# Fitting a minibinder to a DeoR-type helix-turn-helix protein

The surface covered here runs from the target's first helix, which mixes hydrophobic and charged side chains, across to a loop near its C-terminus. The target is a bacterial HTH deoR-type domain-containing protein, and the binder is a 67-residue minibinder with five strands and a helix.

Target sequence: MNTTDRRMEIINILLVRRRTTARELAEEFGVTTRTIRNDIQALSPGYPIYTQQGGAGGIFIGEDYKPYINTLSSDELDTLCEIYRQAEGTHKKILLQILNKYGPDKLEV

Starting binder: MPVYIYVYEAEYRGRRYTFVYDEKSKKAYVYIDGKYDGPMFFSSLKRMLRFLRRNGFKFRLIEKRER

The predicted pose of the binder on its target:
């Protein structure tokens, strides 16, 4: 696993676990804790990662972190889908265009 | 060569996940308990499945369709 792939997977881990430690990541990836700390330092300019000391400490990602620029939020998507289901004619066509442009690639999930 | 979209249903820490993986964009669109939660990036389907397995997701393929 190269450095870029490891760093991307660290972000994915933080998105699902919300908290981890350098020791846990080092064990999972088969690298030193120094390597993990270098990874976290390299990621910090682009991601809201923070660390805390002590027994309840670790590596965290901000709870409000949204990795998608120029995409719909969950509330925006839900709202537009509801309006789309009730819309007719030109409004329905334009709403579908908006959902296709800014939403997930598929609307049927 | 056809490019596929894969839909996986999963469970993790008592929550139902749906991962909609698009082979072309390398994005998994993630839904948690039916609500869209945003994309995650995986370089291949194999890497996404490895990630799910390593992190303790219980998952299964529910749909495969050509893009």
């Amino acid at each position: 696993m190269n450095t870029t792939d490891r760093r991307m997977e660290i972000i994915n881990i933080l998105l699902v676990r919300r908290r981890t430690t350098a020791r846990e990541l080092a064990e999972e990836f088969g690298v030193t804790t120094r390597t993990i700390r270098n990874d976290i330092q390299a990621l910090s300019p682009g991601y809201p990662i923070y660390t805390q000391q002590g027994g309840a400490g670790g590596i965290f990602i901000g709870e409000d972190y949204k990795p998608y620029i120029n995409t719909l939020s969950s509330d925006e998507l839900d709202t537009l889908c509801e309006i789309y289901r009730q819309a007719e004619g030109t409004h329905k066509k334009i709403l579908l265009q908006i959902l296709n442009k800014y939403g997930p690639d598929k609307l049927e999930v | 060569m056809p490019v596929y979209i894969y839909v996986y249903e999963a469970e993790y820490r008592g929550r139902r996940y749906t991962f909609v993986y698009d082979e072309k964009s390398k994005k998994a669109y993630v839904y948690i308990d039916g609500k869209y939660d945003g994309p995650m990036f995986f370089s291949s389907l194999k890497r996404m499945l490895r990630f799910l397995r390593r992190n303790g997701f219980k998952f299964r393929l529910i749909e495969k369709r050509e893009r």

Every structure and every effect on binding here is predicted by a model, not measured. Each mutant is made from, and compared with, the working design, meaning the best so far. All substitutions are in the binder.

## Y12E/S43D

Y12E/S43D ranks far lower, and no reliable pose emerges. Y12, on strand 1, had rested against the target's V16, while loop residue S43 had no steady contact. A carboxylate beside valine is a plausible problem, but either new charge could be responsible.

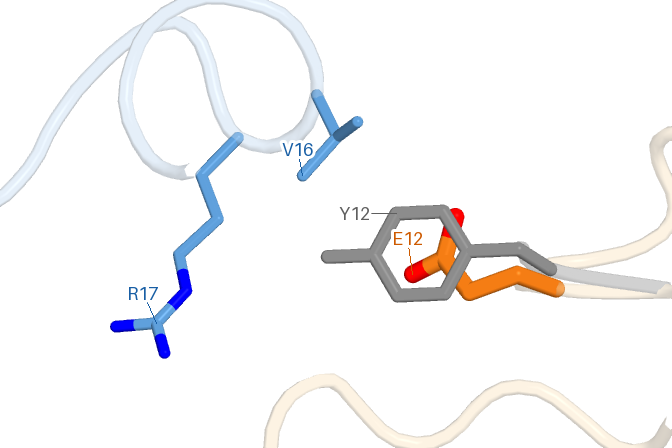
Y12E is laid onto the earlier pose near target V16 and R17, with the old side chain gray, the new one orange and target residues blue. The close-ups each come from a single predicted structure, whose polar contacts are dashed; some don't hold up in repeat predictions, and the text doesn't count them.

## Y12I/R13Q

With Y12I/R13Q, the rank is about the same, and the working design stays. Position 12 lets go of the target's V16, and loop position 13 loses its hydrogen bond to the backbone of the target's R17. Both contacts seem dispensable, so losing the tyrosine's packing probably cannot by itself explain the previous result.

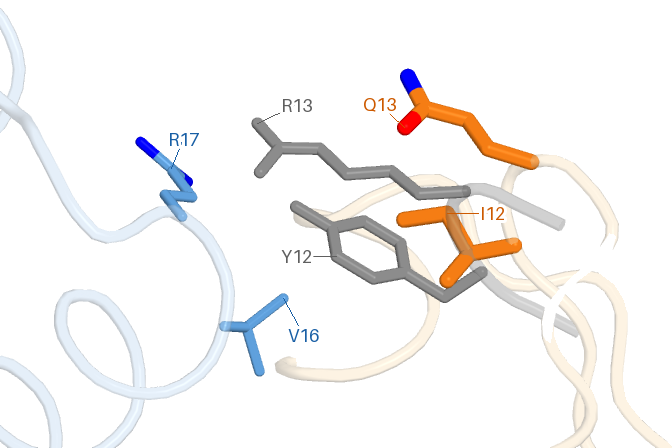
Y12I/R13Q is shown with target V16 and R17.

## Y29L/F51E

Y29L/F51E ranks much lower and has no trustworthy pose. Y29, on strand 3, had covered the target's P104. F51, on the binder's helix, had lain across the target's E9, N12, I13 and V16. Glutamate there would bring charge against hydrophobic side chains and near another acid, a likely cost, though the leucine may contribute.

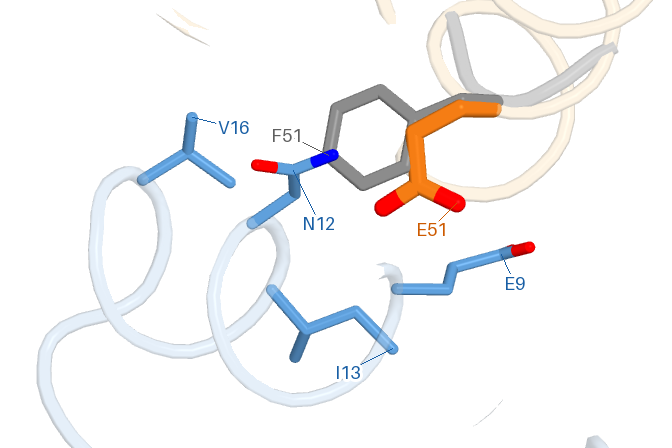
F51E is laid onto the earlier pose beside target E9, N12, I13 and V16.

## Y29R/R54E

The Y29R/R54E mutant ranks lower, and its pose shifts. R29 still touches the target's P104 and adds a salt bridge to D105 and a hydrogen bond to the G103 backbone. On the helix, however, E54 replaces a glancing contact with a like charge near the target's E28, and binder F51 loses touch with target E9. Repulsion and displacement may outweigh the new bonds.

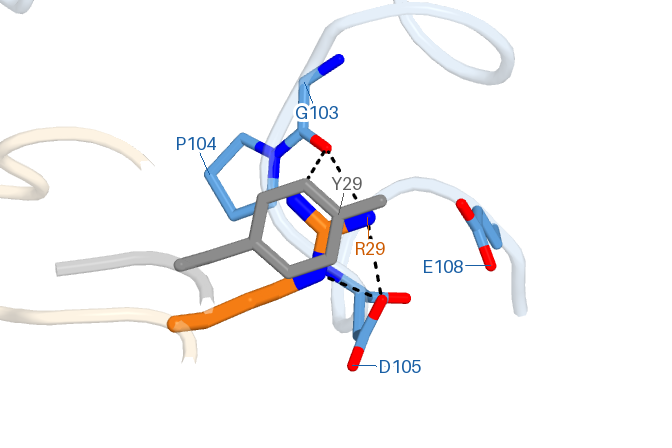
Y29R is shown among target G103, P104, D105 and E108.

## K35E/F41M

K35E/F41M leaves the rank essentially unchanged and is not kept. Both positions lie on strand 4. K35 only grazed the target's D75 and D78, and E35 has no steady partner. M41, like the phenylalanine, contacts the target's M8 and keeps a backbone hydrogen bond to N12, suggesting that a ring is optional here.

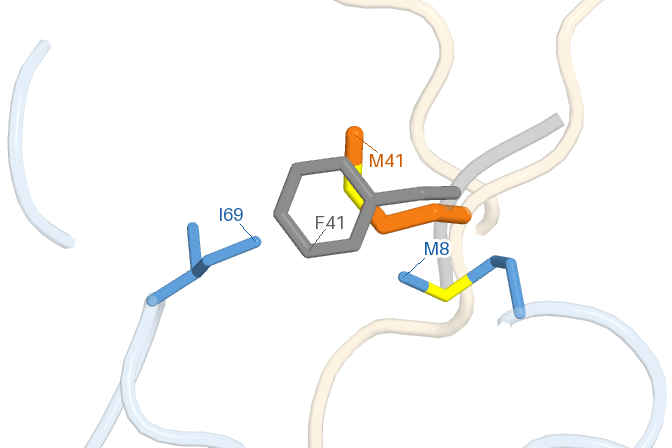
F41M is shown beside target M8 and I69.

## P39A/M40E/R65K

P39A/M40E/R65K ranks far lower, with no dependable placement. P39 on strand 4 and R65 on strand 5 had only brushed the target, whereas M40 sat against its N12 and V16. Putting a charge on that patch is the likeliest cause, though it is not tested alone.

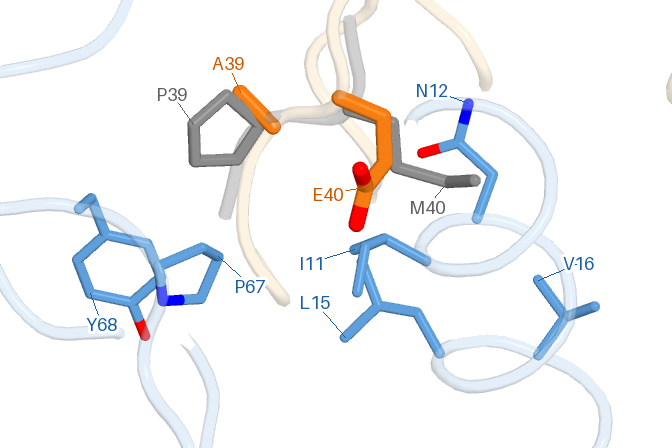
M40E/P39A is laid onto the earlier pose near target N12, L15, V16, P67 and Y68.

## K27L/Y29F/P39D

For K27L/Y29F/P39D the rank is roughly level, so the starting binder remains the working design. On strand 3, L27 reaches the target's I69 and N70, where lysine had no steady contact, and the ring at 29 moves from target P104 to T71. D39 forms a backbone-to-backbone hydrogen bond with the target's P67 and also bonds to T71. The contacts do not explain why these additions bring no gain.

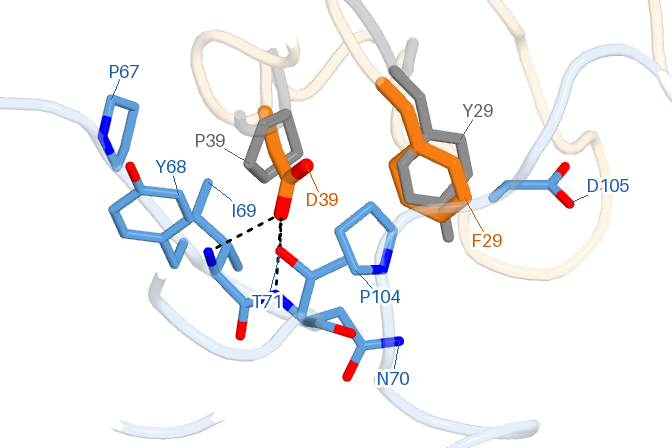
P39D/Y29F is shown with target P67 through T71, P104 and D105.

## R47Q/F57H

R47Q/F57H ranks much lower, leaving the pose uncertain. R47, on the helix, had formed a salt bridge with the target's D5, and loop residue F57 had leaned on the target's V16. Glutamine lacks the charge and histidine is more polar than phenylalanine, so either could weaken the predicted grip.

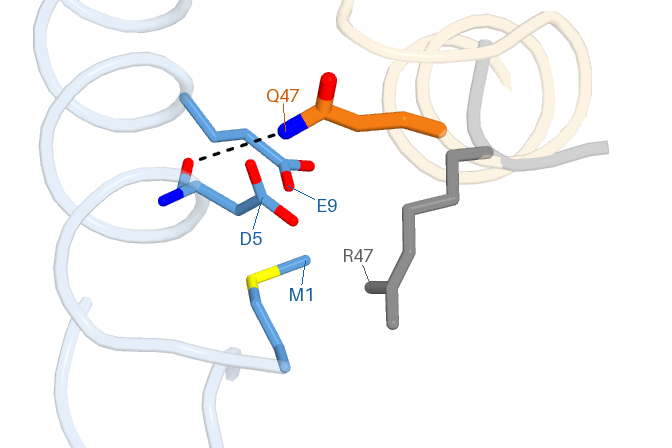
R47Q is shown near target M1, D5 and E9.

## Y17W/D22N/P39D

Y17W/D22N/P39D ranks higher and becomes the working design. On strand 2, the larger W17 reaches the target's V16, where tyrosine made no steady contact. N22 replaces a like charge near the target's D105 with a hydrogen bond to it.

D39 again pairs its backbone with the target's P67, as strands do in a sheet, using an amide hydrogen that proline lacks. It also lies against the target's Y68 and I69 and bonds to the I69 backbone and T71, as binder K27 now does too. Since P39D also appeared in a level mutant, credit belongs to the combination.

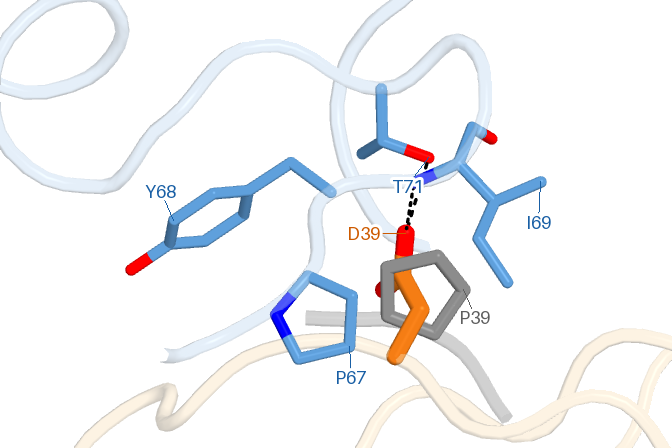
P39D is shown against target P67, Y68, I69 and T71.

## V7T/G38F

V7T/G38F also ranks higher, and both substitutions are carried forward. Position 7, on strand 1, has no steady target contact before or after. On strand 4, G38 only skimmed the target's P67 and Y68, while F38 nestles against L15, K66 and P67. Filling this space between the target's helix and loop probably helps, although an indirect effect of T7 remains possible.

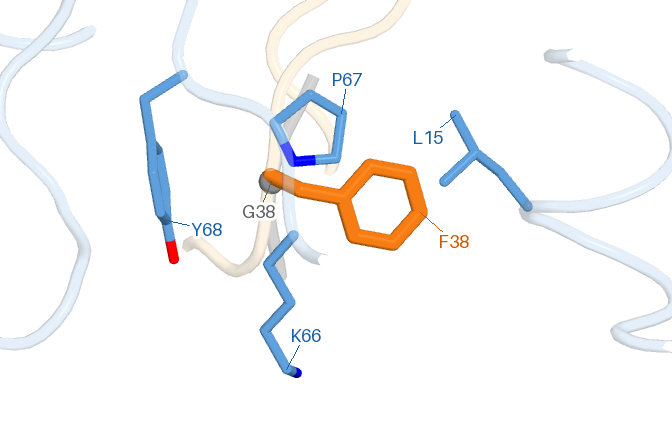
G38F is shown among target L15, K66, P67 and Y68.

## Y29R/F38D

Y29R/F38D ranks far lower and adopts a different pose. Y29 had covered the target's T71, P104 and D105, but R29 holds no steady contact. D38 trades the ring's broad packing for a salt bridge to the target's K66. That charge pair apparently cannot make up for removing both rings.

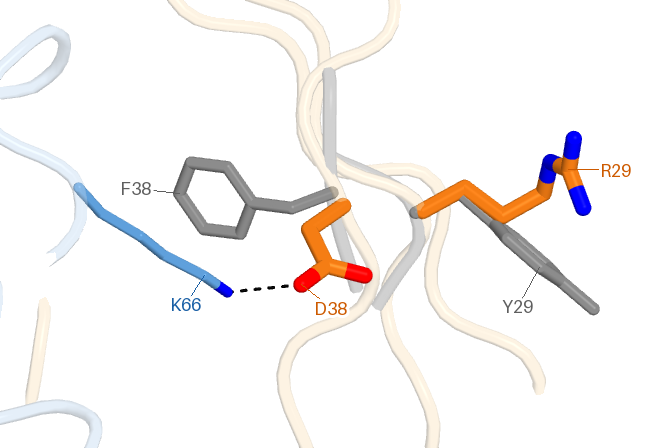
F38D/Y29R is shown near target K66, with the old binder laid onto the new pose.

## R65E/R67K

With R65E/R67K the design ranks higher, making this the new working design. R65, on strand 5, had hardly reached the target's D105, whereas E65 forms a salt bridge with the target's K106. In the following loop, K67 preserves arginine's salt bridge to target D105. Elsewhere, binder R13 engages target R17, and binder Y31 bonds to the backbone of target L107. Matching both neighbouring charges plausibly helps, though the substitutions are not separated.

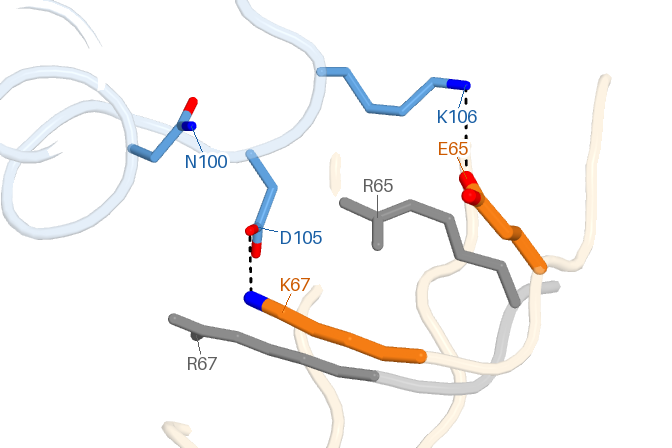
R67K/R65E is shown with target N100, D105 and K106.

## K27W/D37E/F57V

K27W/D37E/F57V ranks much lower. W27 still touches the target's I69 but loses lysine's hydrogen bonds to that residue's backbone and to T71. On strand 4, E37 keeps the salt bridge to target K66 and the backbone bond to Y68, but no longer packs against K66. The shorter V57 loses the target's V16. Any of these losses could matter.

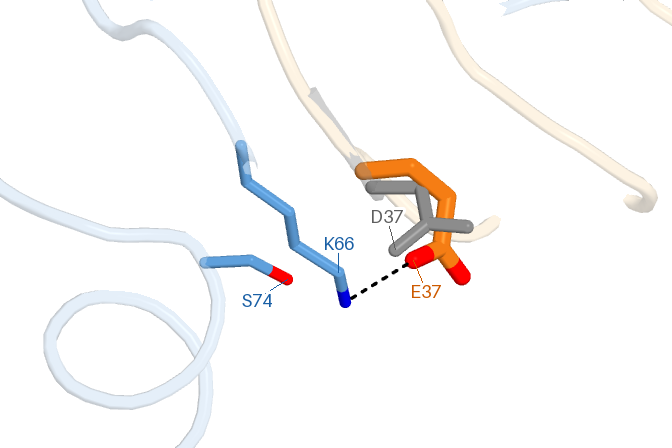
D37E is shown with target K66 and S74.

## Y31F/F57Y

The Y31F/F57Y mutant ranks far lower, with a shifted pose. Y31, on strand 3, had rested on the target's P104 and hydrogen-bonded to the backbone of D105 and L107. F31 keeps none of this, suggesting that the hydroxyl helps seat the ring. Y57 also only grazes the target's V16, so the blame cannot be assigned to one site.

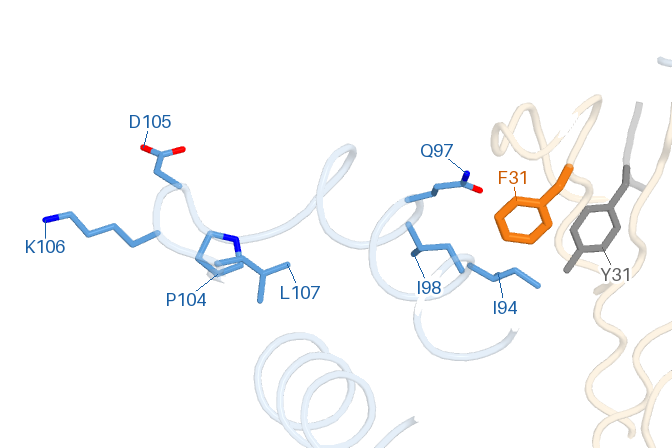
Y31F is shown near target P104, D105, K106 and L107.

## Y36F/F51M

Y36F/F51M ranks lower. On strand 4, F36 retains tyrosine's packing against the target's Y68, T71, L77 and P104, and its backbone bond to S74. M51, however, touches only the target's V16, giving up E9, N12 and I13. The reduced coverage at 51 is the more likely cause.

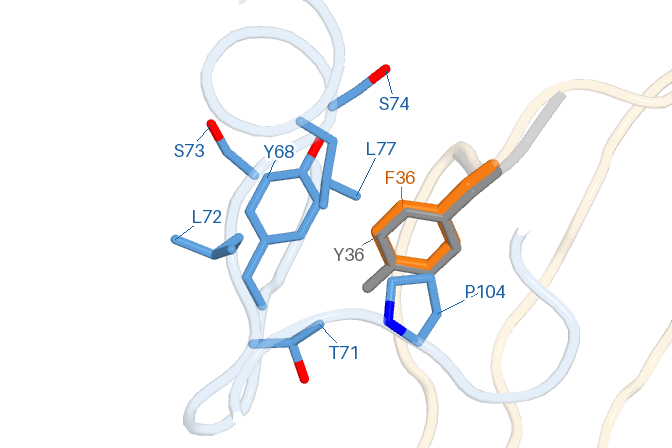
Y36F is shown among target Y68, T71, S74, L77 and P104.

## K27P/F38Y/D39L

For K27P/F38Y/D39L, the rank is much lower. Y38 preserves the ring's contacts and adds the target's Y68. L39 keeps the backbone pairing with target P67 but loses the hydrogen bonds to I69 and T71, while P27 loses its hold on both residues. Stripping polar partners from this loop probably hurts, and proline may also distort strand 3.

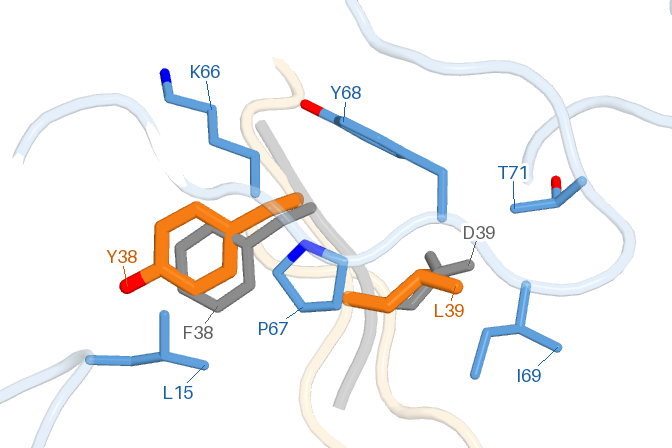
D39L/F38Y is shown with target L15, K66 through I69, and T71.

## Y29E/M40F

Y29E/M40F ranks far lower, and no convincing pose is found. Glutamate replaces a ring that lay on the target's T71, P104 and acidic D105, inviting repulsion. Rigid phenylalanine may also fit poorly where flexible M40 met the target's N12 and V16. Neither explanation can be checked without a reliable structure.

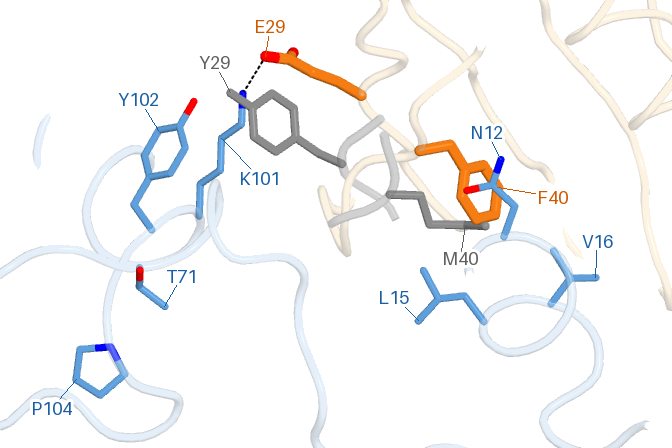
M40F/Y29E is shown near target N12, L15, V16, T71 and P104.

## Y36D/D37E/N55L

Y36D/D37E/N55L ranks much lower. D36 just brushes the target's Y68, abandoning T71, S74, L77 and P104. E37 again keeps its polar bonds but loses packing on target K66. On the helix, L55 exchanges a hydrogen bond to the target's R17 for packing against V16 and R17. Removing the ring at 36 is the most conspicuous loss, though it is not isolated.

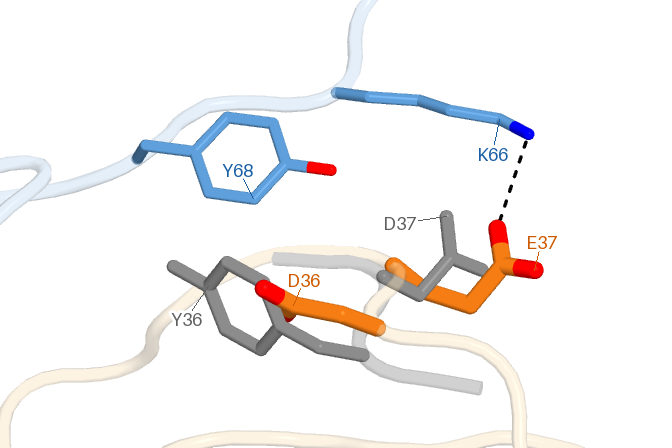
Y36D/D37E is shown near target K66 and Y68, with the old binder laid onto the new pose.

## The best design overall

The best design is the one reached with R65E/R67K, carrying V7T/Y17W/D22N/G38F/P39D/R65E/R67K in all. It ranks far higher than the start, and its interface is predicted with confidence.

Final binder: MPVYIYTYEAEYRGRRWTFVYNEKSKKAYVYIDGKYDFDMFFSSLKRMLRFLRRNGFKFRLIEKEEK

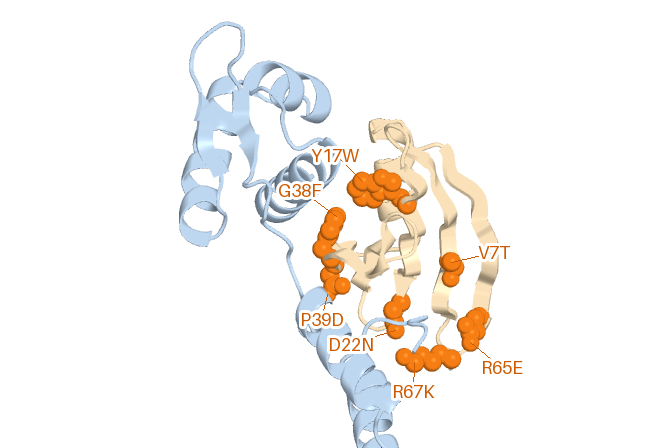
The final complex shows the target in pale blue and the binder in pale orange, with side chains that differ from the start as orange spheres.

## What this target wants

Because substitutions always come in groups, these preferences are inferences. On the target's first helix, the predictions favor hydrophobic cover around N12, I13 and V16, supplied by binder W17, M40, F51 and F57. Binder R47 adds a positive partner for the target's D5.

Along the target's K66 to T71 loop, they favor backbone pairing with strand 4, an aromatic ring at binder position 38, and polar partners from binder K27, D37 and D39. Around the target's P104, they favor rings at binder positions 29, 31 and 36, with tyrosine's hydroxyl at 31. The target's D105 suits a neutral donor or a positive charge, as in binder N22 and K67, while its K106 suits an acid such as binder E65.

The predictions argue against charged replacements at binder positions 29, 36, 38, 40 and 51, and against losing the hydrogen bonds made by K27 and D39. Every mutant that replaces F51 or F57 ranks lower, so both are best retained. Binder positions 13, 35 and 41 appear more forgiving, as does 12 when it stays hydrophobic.